Biochemist: The target is the chi subunit of DNA polymerase III from Gammaproteobacteria, and the binder is a 66-residue minibinder.

Target sequence: MTHVDFYVLDTTDETARLRAVCRLAQDVFSAARQLHIHTQDAPQTQRLDSLLWTFQDISFLPHAVAQTGTRTAPITLRHDYTPEAGIDVLINLAVEPPAFFSQFERVIEIVDEQPAVRKAGRTRYRFYRDRGYPLQHHPLNA

Starting binder: SEAEAKAIRKELIREYLKIRKTAKNFMKDVKADPSFSKKEKKEIKKEVKKIMKKAYDEFIAAMNAQ

Co-folded model of the target and the binder:
Amino acid sequence: MTHVDFYVLDTTDETARLRAVCRLAQDVFSAARQLHIHTQDAPQTQRLDSLLWTFQDISFLPHAVAQTGTRTAPITLRHDYTPEAGIDVLINLAVEPPAFFSQFERVIEIVDEQPAVRKAGRTRYRFYRDRGYPLQHHPLNA
Amino acid sequence: SEAEAKAIRKELIREYLKIRKTAKNFMKDVKADPSFSKKEKKEIKKEVKKIMKKAYDEFIAAMNAQ
Repeated sequence: MTHVDFYVLDTTDETARLRAVCRLAQDVFSAARQLHIHTQDAPQTQRLDSLLWTFQDISFLPHAVAQTGTRTAPITLRHDYTPEAGIDVLINLAVEPPAFFSQFERVIEIVDEQPAVRKAGRTRYRFYRDRGYPLQHHPLNA
Repeated sequence: SEAEAKAIRKELIREYLKIRKTAKNFMKDVKADPSFSKKEKKEIKKEVKKIMKKAYDEFIAAMNAQ
């Protein structure tokens, strides 16, 4: 049964939000879990891919932009893409919950103080709540 | 099977995590050791980065072999 975790950031800076995604991806990977990050669009995919390469000094967080037939990394990211089954955790960065969210054991939602992000986050929270998914929320430091 | 492939992938991830932890702990000790000059610390870090790149490449190759 899918569990939904909302992480709440006290920032309006999108780069700070994406850096928080990198830290969450590190935590998921440190638990030996596989992760897919669903992005809003190609620019966000490119920004996050760049940040994932550079946020650690001496070691690499193994990730790849998802492509059909290329599930080779424990962390994948992409916009407008349906990941294959068998991935443990989803991080959602898109406005809407992706149609495939329920194939994951855990969905991570990340909201902050940007007005559009906050509004979309409330809509996604109601979506999960109205469908009876277990929900929790956590503060997350920027 | 899918369950076997998932278990192998998880074990590969755990092995790579051990290598990362060892390298991070080693660099923490080097950074804290006053017997190394700033130049020596930089050279050691460069060598550790090379070792970690090789470990990363081997890990990705093993993940691909699934």

What does the site look like?

Structural biologist: It is mostly loops. The binder's two helices cover a nonpolar surface formed by target F29, A32, W53, I58, F60, P62 and P74, with target D57, R71 and D88 adding charge. Every structure and effect here comes from a computer prediction, and none is confirmed by experiment.

Biochemist: Let's compare each mutant with the incumbent, the best design so far. I'm tempted to drop M63E. Would I miss a better binder?

Structural biologist: No, drop it; predicted binding declines. Binder M63 rests against target P74, and a charge probably suits that nonpolar ring poorly. The mutant cannot be placed reliably, so its contacts are unknown.

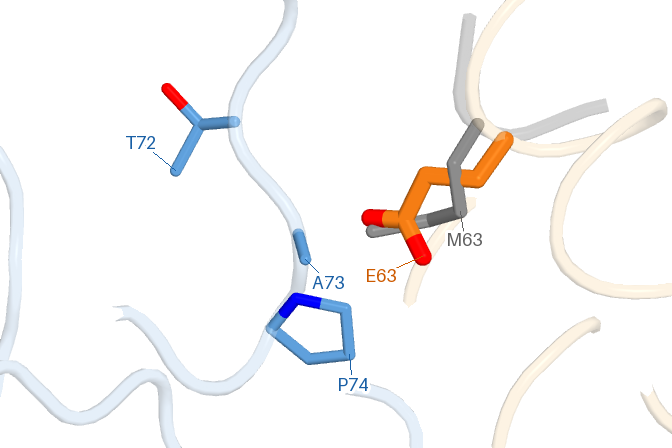
M63E near target T72, A73 and P74, with the old side chain gray, the new one orange and target residues blue. These views use one predicted model apiece and draw its polar contacts as dashes; only those that persist from model to model count as bonds in the text.

Biochemist: Does K49R retain, exceed or fall short of the incumbent's binding?

Structural biologist: It retains it, as modelled. Arginine trades lysine's salt bridge with target D57 for a hydrogen bond to that residue's backbone, and still touches target I58. The exchange looks even, and K49 stays.

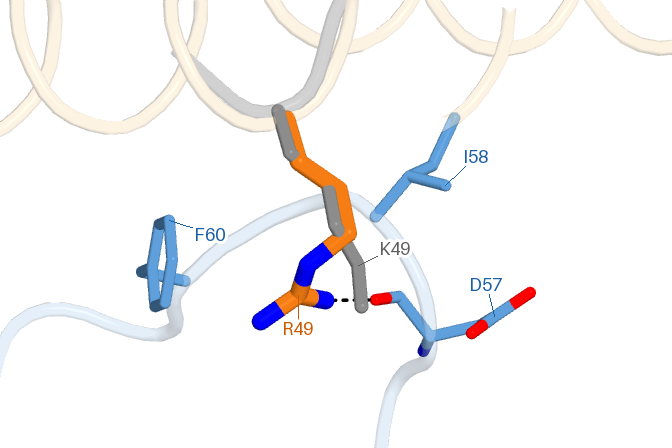
K49R beside target D57, I58 and F60.

Biochemist: Does Y56R weaken or strengthen binding?

Structural biologist: Neither; predicted binding is steady, so Y56 stays. Tyrosine lies against target W53, F60 and P62. Arginine loses F60 but keeps the others and hydrogen-bonds to the target's H63 backbone, which may compensate.

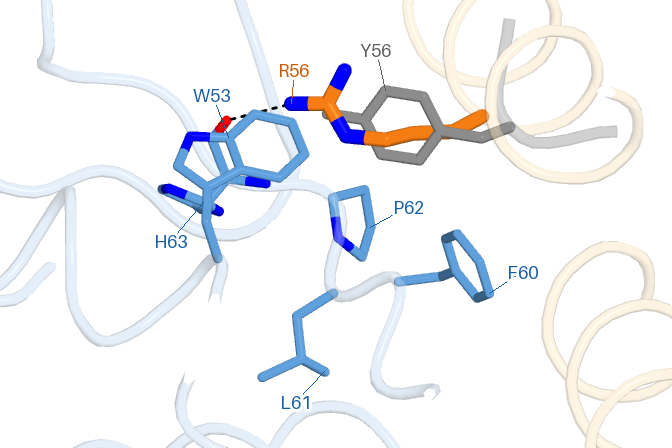
Y56R among target W53, F60, P62 and H63.

Biochemist: Would swapping the incumbent for I13T improve our hit?

Structural biologist: No, it is a predicted setback. Isoleucine nestles among target F29, A32 and P74. Threonine may be too small and polar for that patch, though there is no trustworthy bound structure to check.

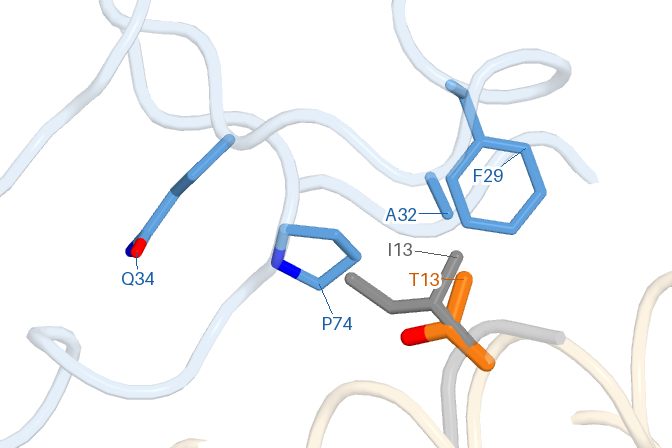
I13T near target F29, A32 and P74.

Biochemist: Does R14M disrupt association with the target?

Structural biologist: No, computed association is essentially unaffected. Either side chain only grazes target A32, so there seems little to gain or lose. R14 stays.

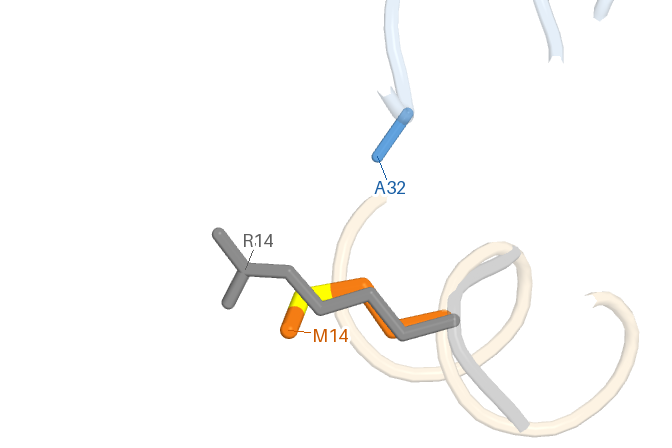
R14M beside target A32.

Biochemist: Should we consider L17T a downgrade?

Structural biologist: No, it is a large predicted upgrade and becomes the incumbent. Leucine contacts target F29, S30 and A32, while threonine touches only S30. Nearby, binder R14 settles against target A32, and binder R20 shifts its hydrogen bond from target S59's side chain to its backbone, although binder K49 loses its salt bridge. A smaller, more polar residue facing the serine may let the helix seat better.

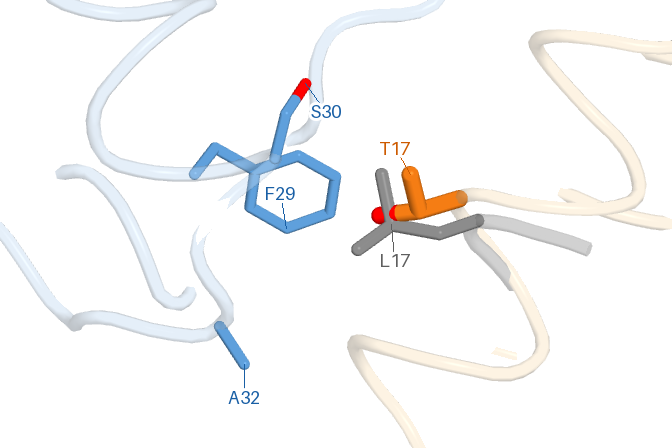
L17T facing target F29, S30 and A32.

Biochemist: Would leaving I13L off the panel cost us a better binder?

Structural biologist: No, leave it off; predicted binding falls steeply. In this incumbent, isoleucine touches target F29 and A32. Leucine adds target P74, but binder R14, F59 and M63 lose their contacts with target A32, F29 and P74, respectively. Branching farther from the backbone may unsettle the surrounding packing.

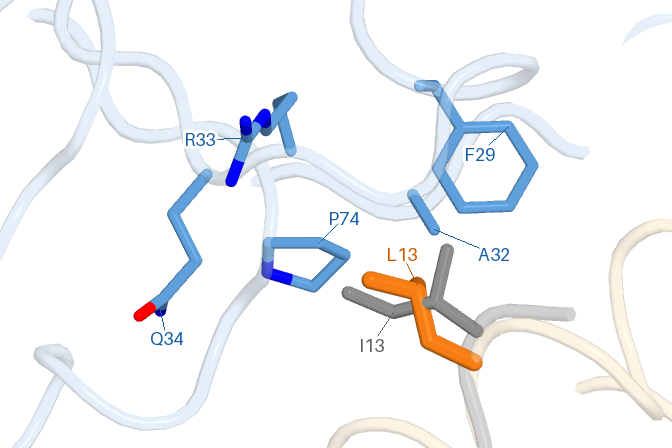
I13L among target F29, A32 and P74.

Biochemist: Does K6L match the incumbent, beat it or fall short?

Structural biologist: It roughly matches it in the prediction. The salt bridge to target D88 disappears, and leucine finds no lasting partner, suggesting that this charge pair contributes little. K6 stays.

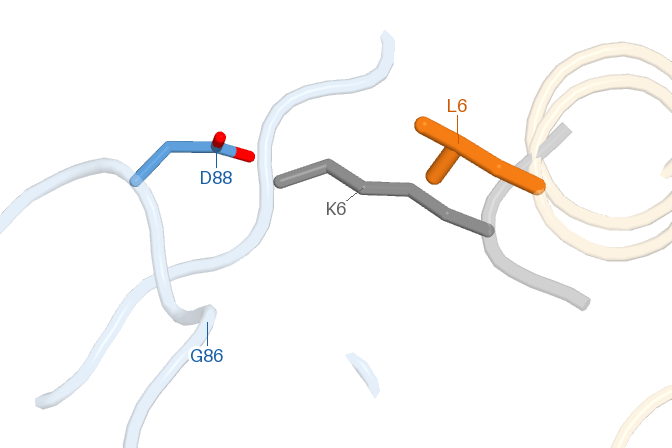
K6L near target G86 and D88.

Biochemist: With T17 in the binder, does K49R strengthen or weaken binding?

Structural biologist: Neither, by the prediction. Lysine now lies against target I58 and F60. Arginine keeps F60 and exchanges I58 for a hydrogen bond to the target's D57 backbone. The substitution is not carried forward.

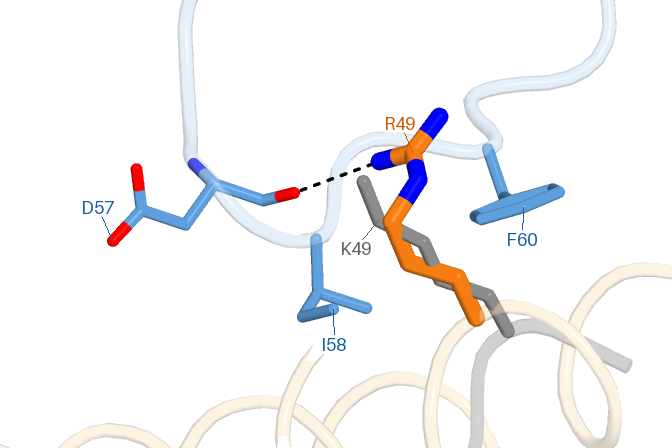
K49R alongside target D57, I58 and F60.

Biochemist: Would moving to N64Q improve our hit?

Structural biologist: No, the modelled change is lateral. Asparagine only brushes target R71 and T72, and the longer glutamine merely skims T72. N64 stays.

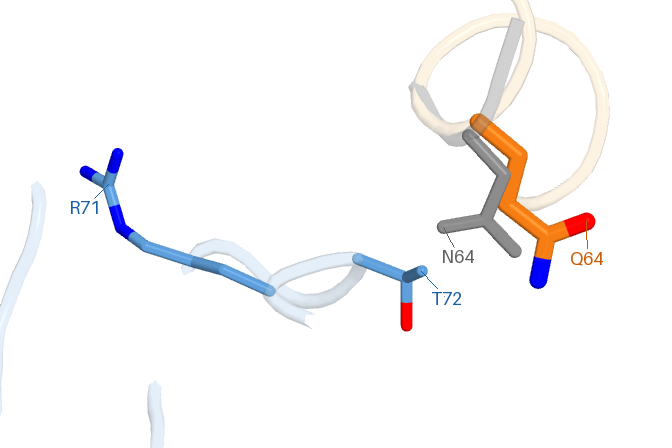
N64Q near target R71 and T72.

Biochemist: Does I13M disrupt association?

Structural biologist: No, it promotes predicted association, and this mutant becomes the incumbent. Methionine keeps isoleucine's contacts with target F29 and A32 and also reaches R33 and P74. Given the threonine and leucine results, I infer that this spot favors a nonpolar chain that is long, unbranched and flexible.

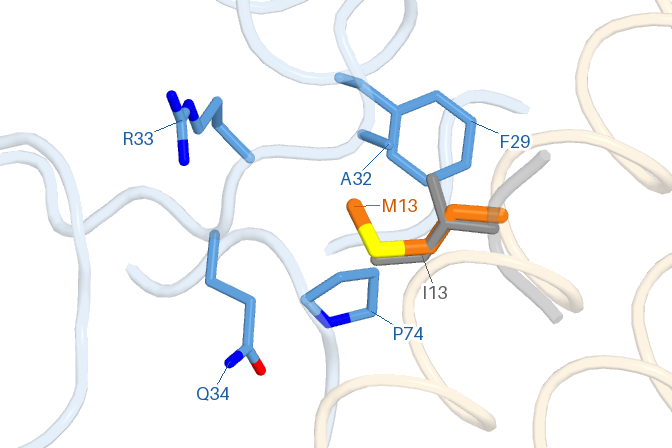
I13M among target F29, A32, R33 and P74.

Biochemist: Does Y56V count as a downgrade?

Structural biologist: Yes, a predicted downgrade. Valine keeps target P62 but loses tyrosine's contacts with W53 and F60. Since arginine reaches target W53 and is tolerated in the starting binder, reach may matter more than aromaticity.

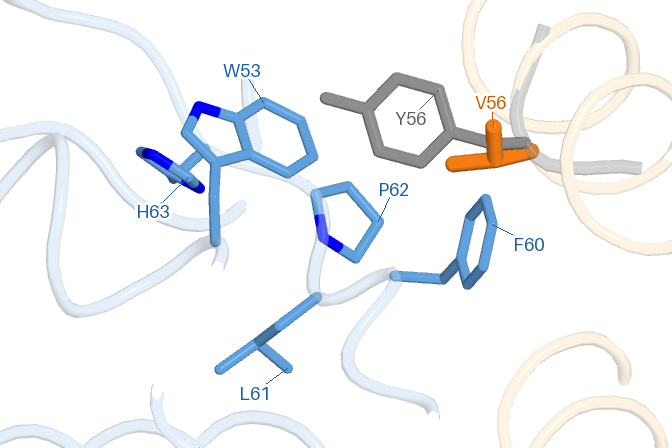
Y56V near target W53, F60 and P62.

Biochemist: I'm inclined to drop the reversion T17L. Would I overlook a better binder?

Structural biologist: No, drop it; computed binding declines sharply. Leucine adds target F29 to threonine's S30 contact, but binder M13 loses target R33, and binder R20 loses target L61 and the S59 backbone. Extra bulk here appears to compromise the neighbors' fit, despite new hydrogen bonds elsewhere.

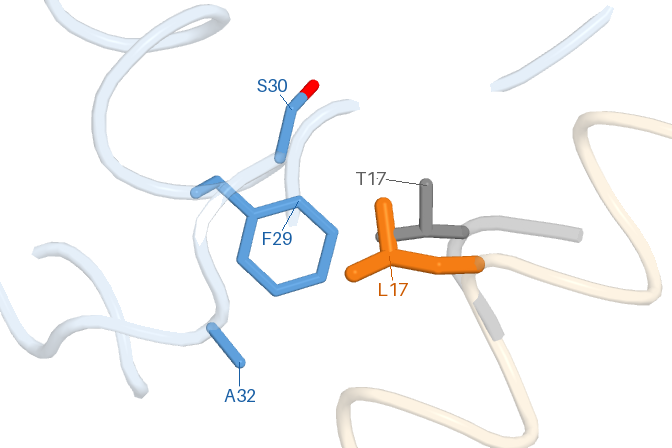
T17L facing target F29, S30 and A32.

Biochemist: With both M13 and T17 in the binder, does K49R retain, exceed or trail the incumbent's binding?

Structural biologist: It is predicted to retain it. Arginine again gives up target I58, keeps F60 and bonds to the D57 backbone, while binder V48 picks up target I58. Either long, positive side chain seems to serve, and K49 stays.

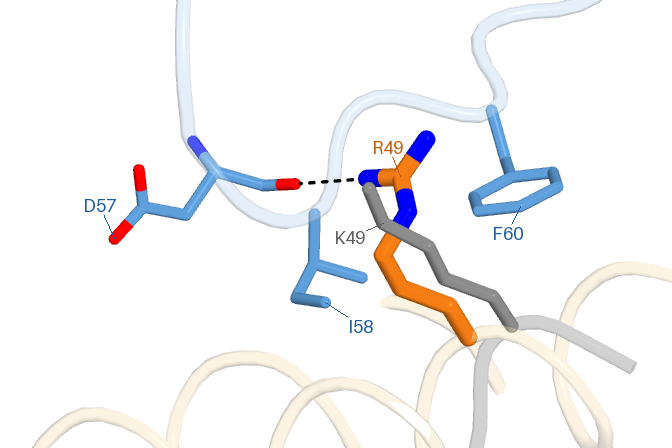
K49R next to target D57, I58 and F60.

Biochemist: Is binding weaker or stronger with R20A?

Structural biologist: Neither; it holds steady in the model. Arginine hydrogen-bonds to target Q26 and the S59 backbone and leans on L61, whereas alanine scarcely reaches S59. Binder M52 gains contact with target S59, and binder R9 with target Q34, but other contacts go, so the tolerance is not clearly explained. R20 stays.

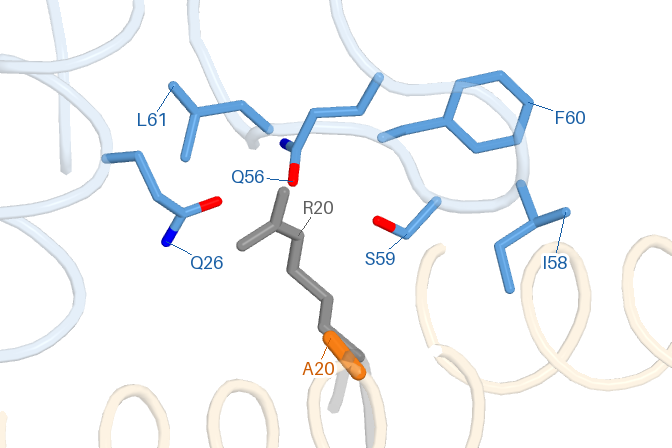
R20A near target Q26, S59 and L61.

Biochemist: Would replacing the incumbent with N64K be an improvement?

Structural biologist: No, a sideways step is predicted. Asparagine's faint contact with target R71 and T72 gives way to a lysine with no consistent partner. The incumbent stands.

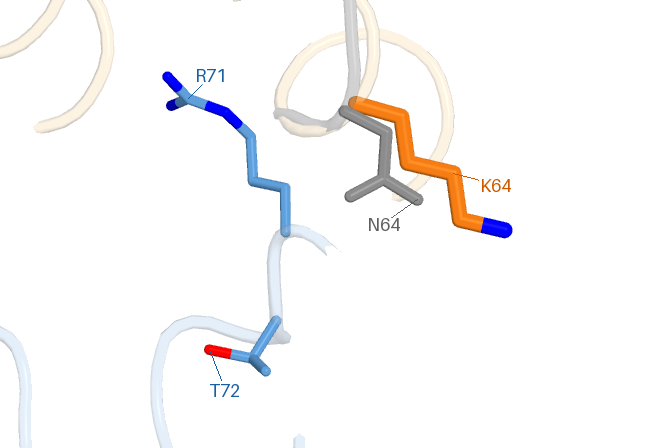
N64K beside target R71 and T72.

Biochemist: Does F59A disrupt association?

Structural biologist: Yes, predicted association is severely disrupted. The binder's phenylalanine spans target F29, P62 and P74, and alanine holds none of them. Removing the ring probably leaves a gap where separate stretches of the target meet.

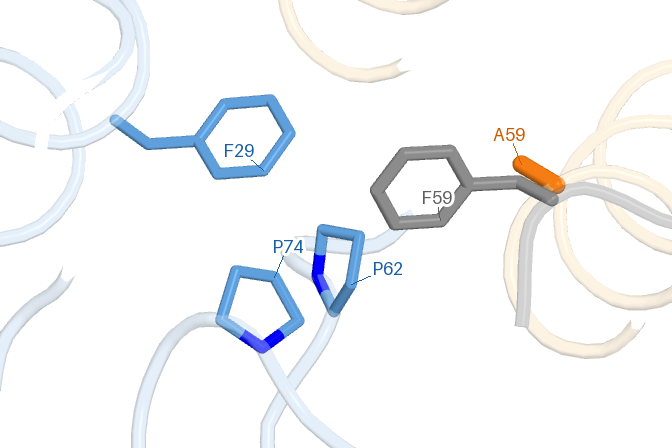
F59A among target F29, P62 and P74.

Biochemist: Should M63F be considered a downgrade from the incumbent?

Structural biologist: No, it is a computed upgrade and is carried forward. Methionine touches only target P74, while phenylalanine also covers Q34 and A73. Binder I60 now meets target A73, and binder N64 hydrogen-bonds to the target's T72 backbone. The broad, nonpolar ring plausibly settles this end of the second helix against the loop.

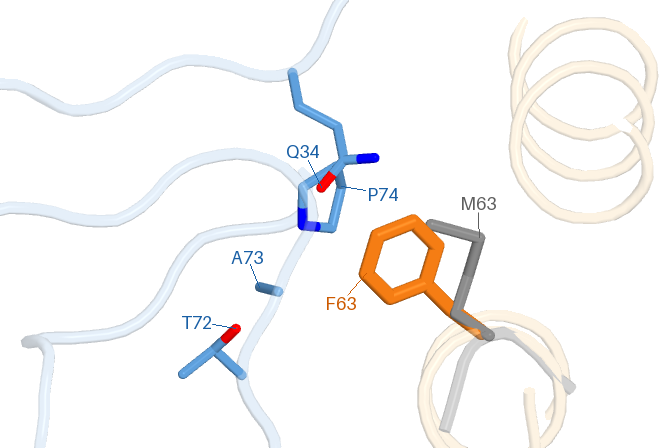
M63F beside target Q34, T72, A73 and P74.

Biochemist: Which design is best overall?

Structural biologist: The one carrying L17T, I13M and M63F. It is predicted to bind far better than the start, with a confidently modelled interface.

Final binder: SEAEAKAIRKELMREYTKIRKTAKNFMKDVKADPSFSKKEKKEIKKEVKKIMKKAYDEFIAAFNAQ

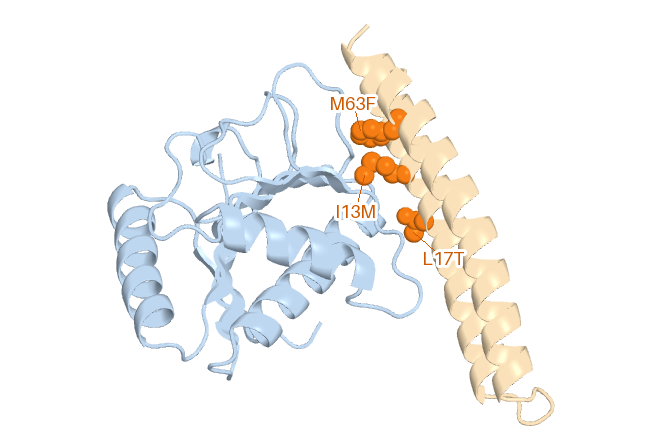
The final complex, with the target pale blue, the binder pale orange and the side chains that differ from the start as orange spheres.

Biochemist: So what does this target want from a binder?

Structural biologist: The predictions favor well-fitted nonpolar packing around target F29, A32, P62 and P74. On the binder, that means flexible methionine at 13 and phenylalanine at 59 and 63. They also favor a small threonine at 17, facing target S30, and a side chain at 56 long enough to reach target W53, such as tyrosine or arginine. Binder positions 6, 14, 20, 49 and 64 tolerate the substitutions tried, even where a salt bridge or hydrogen bond is lost.

The predictions argue against threonine at 13, glutamate at 63, and short side chains at 56 or 59. Leucine at 13 or 17 is also best avoided, since being nonpolar appears to help only when the shape fits.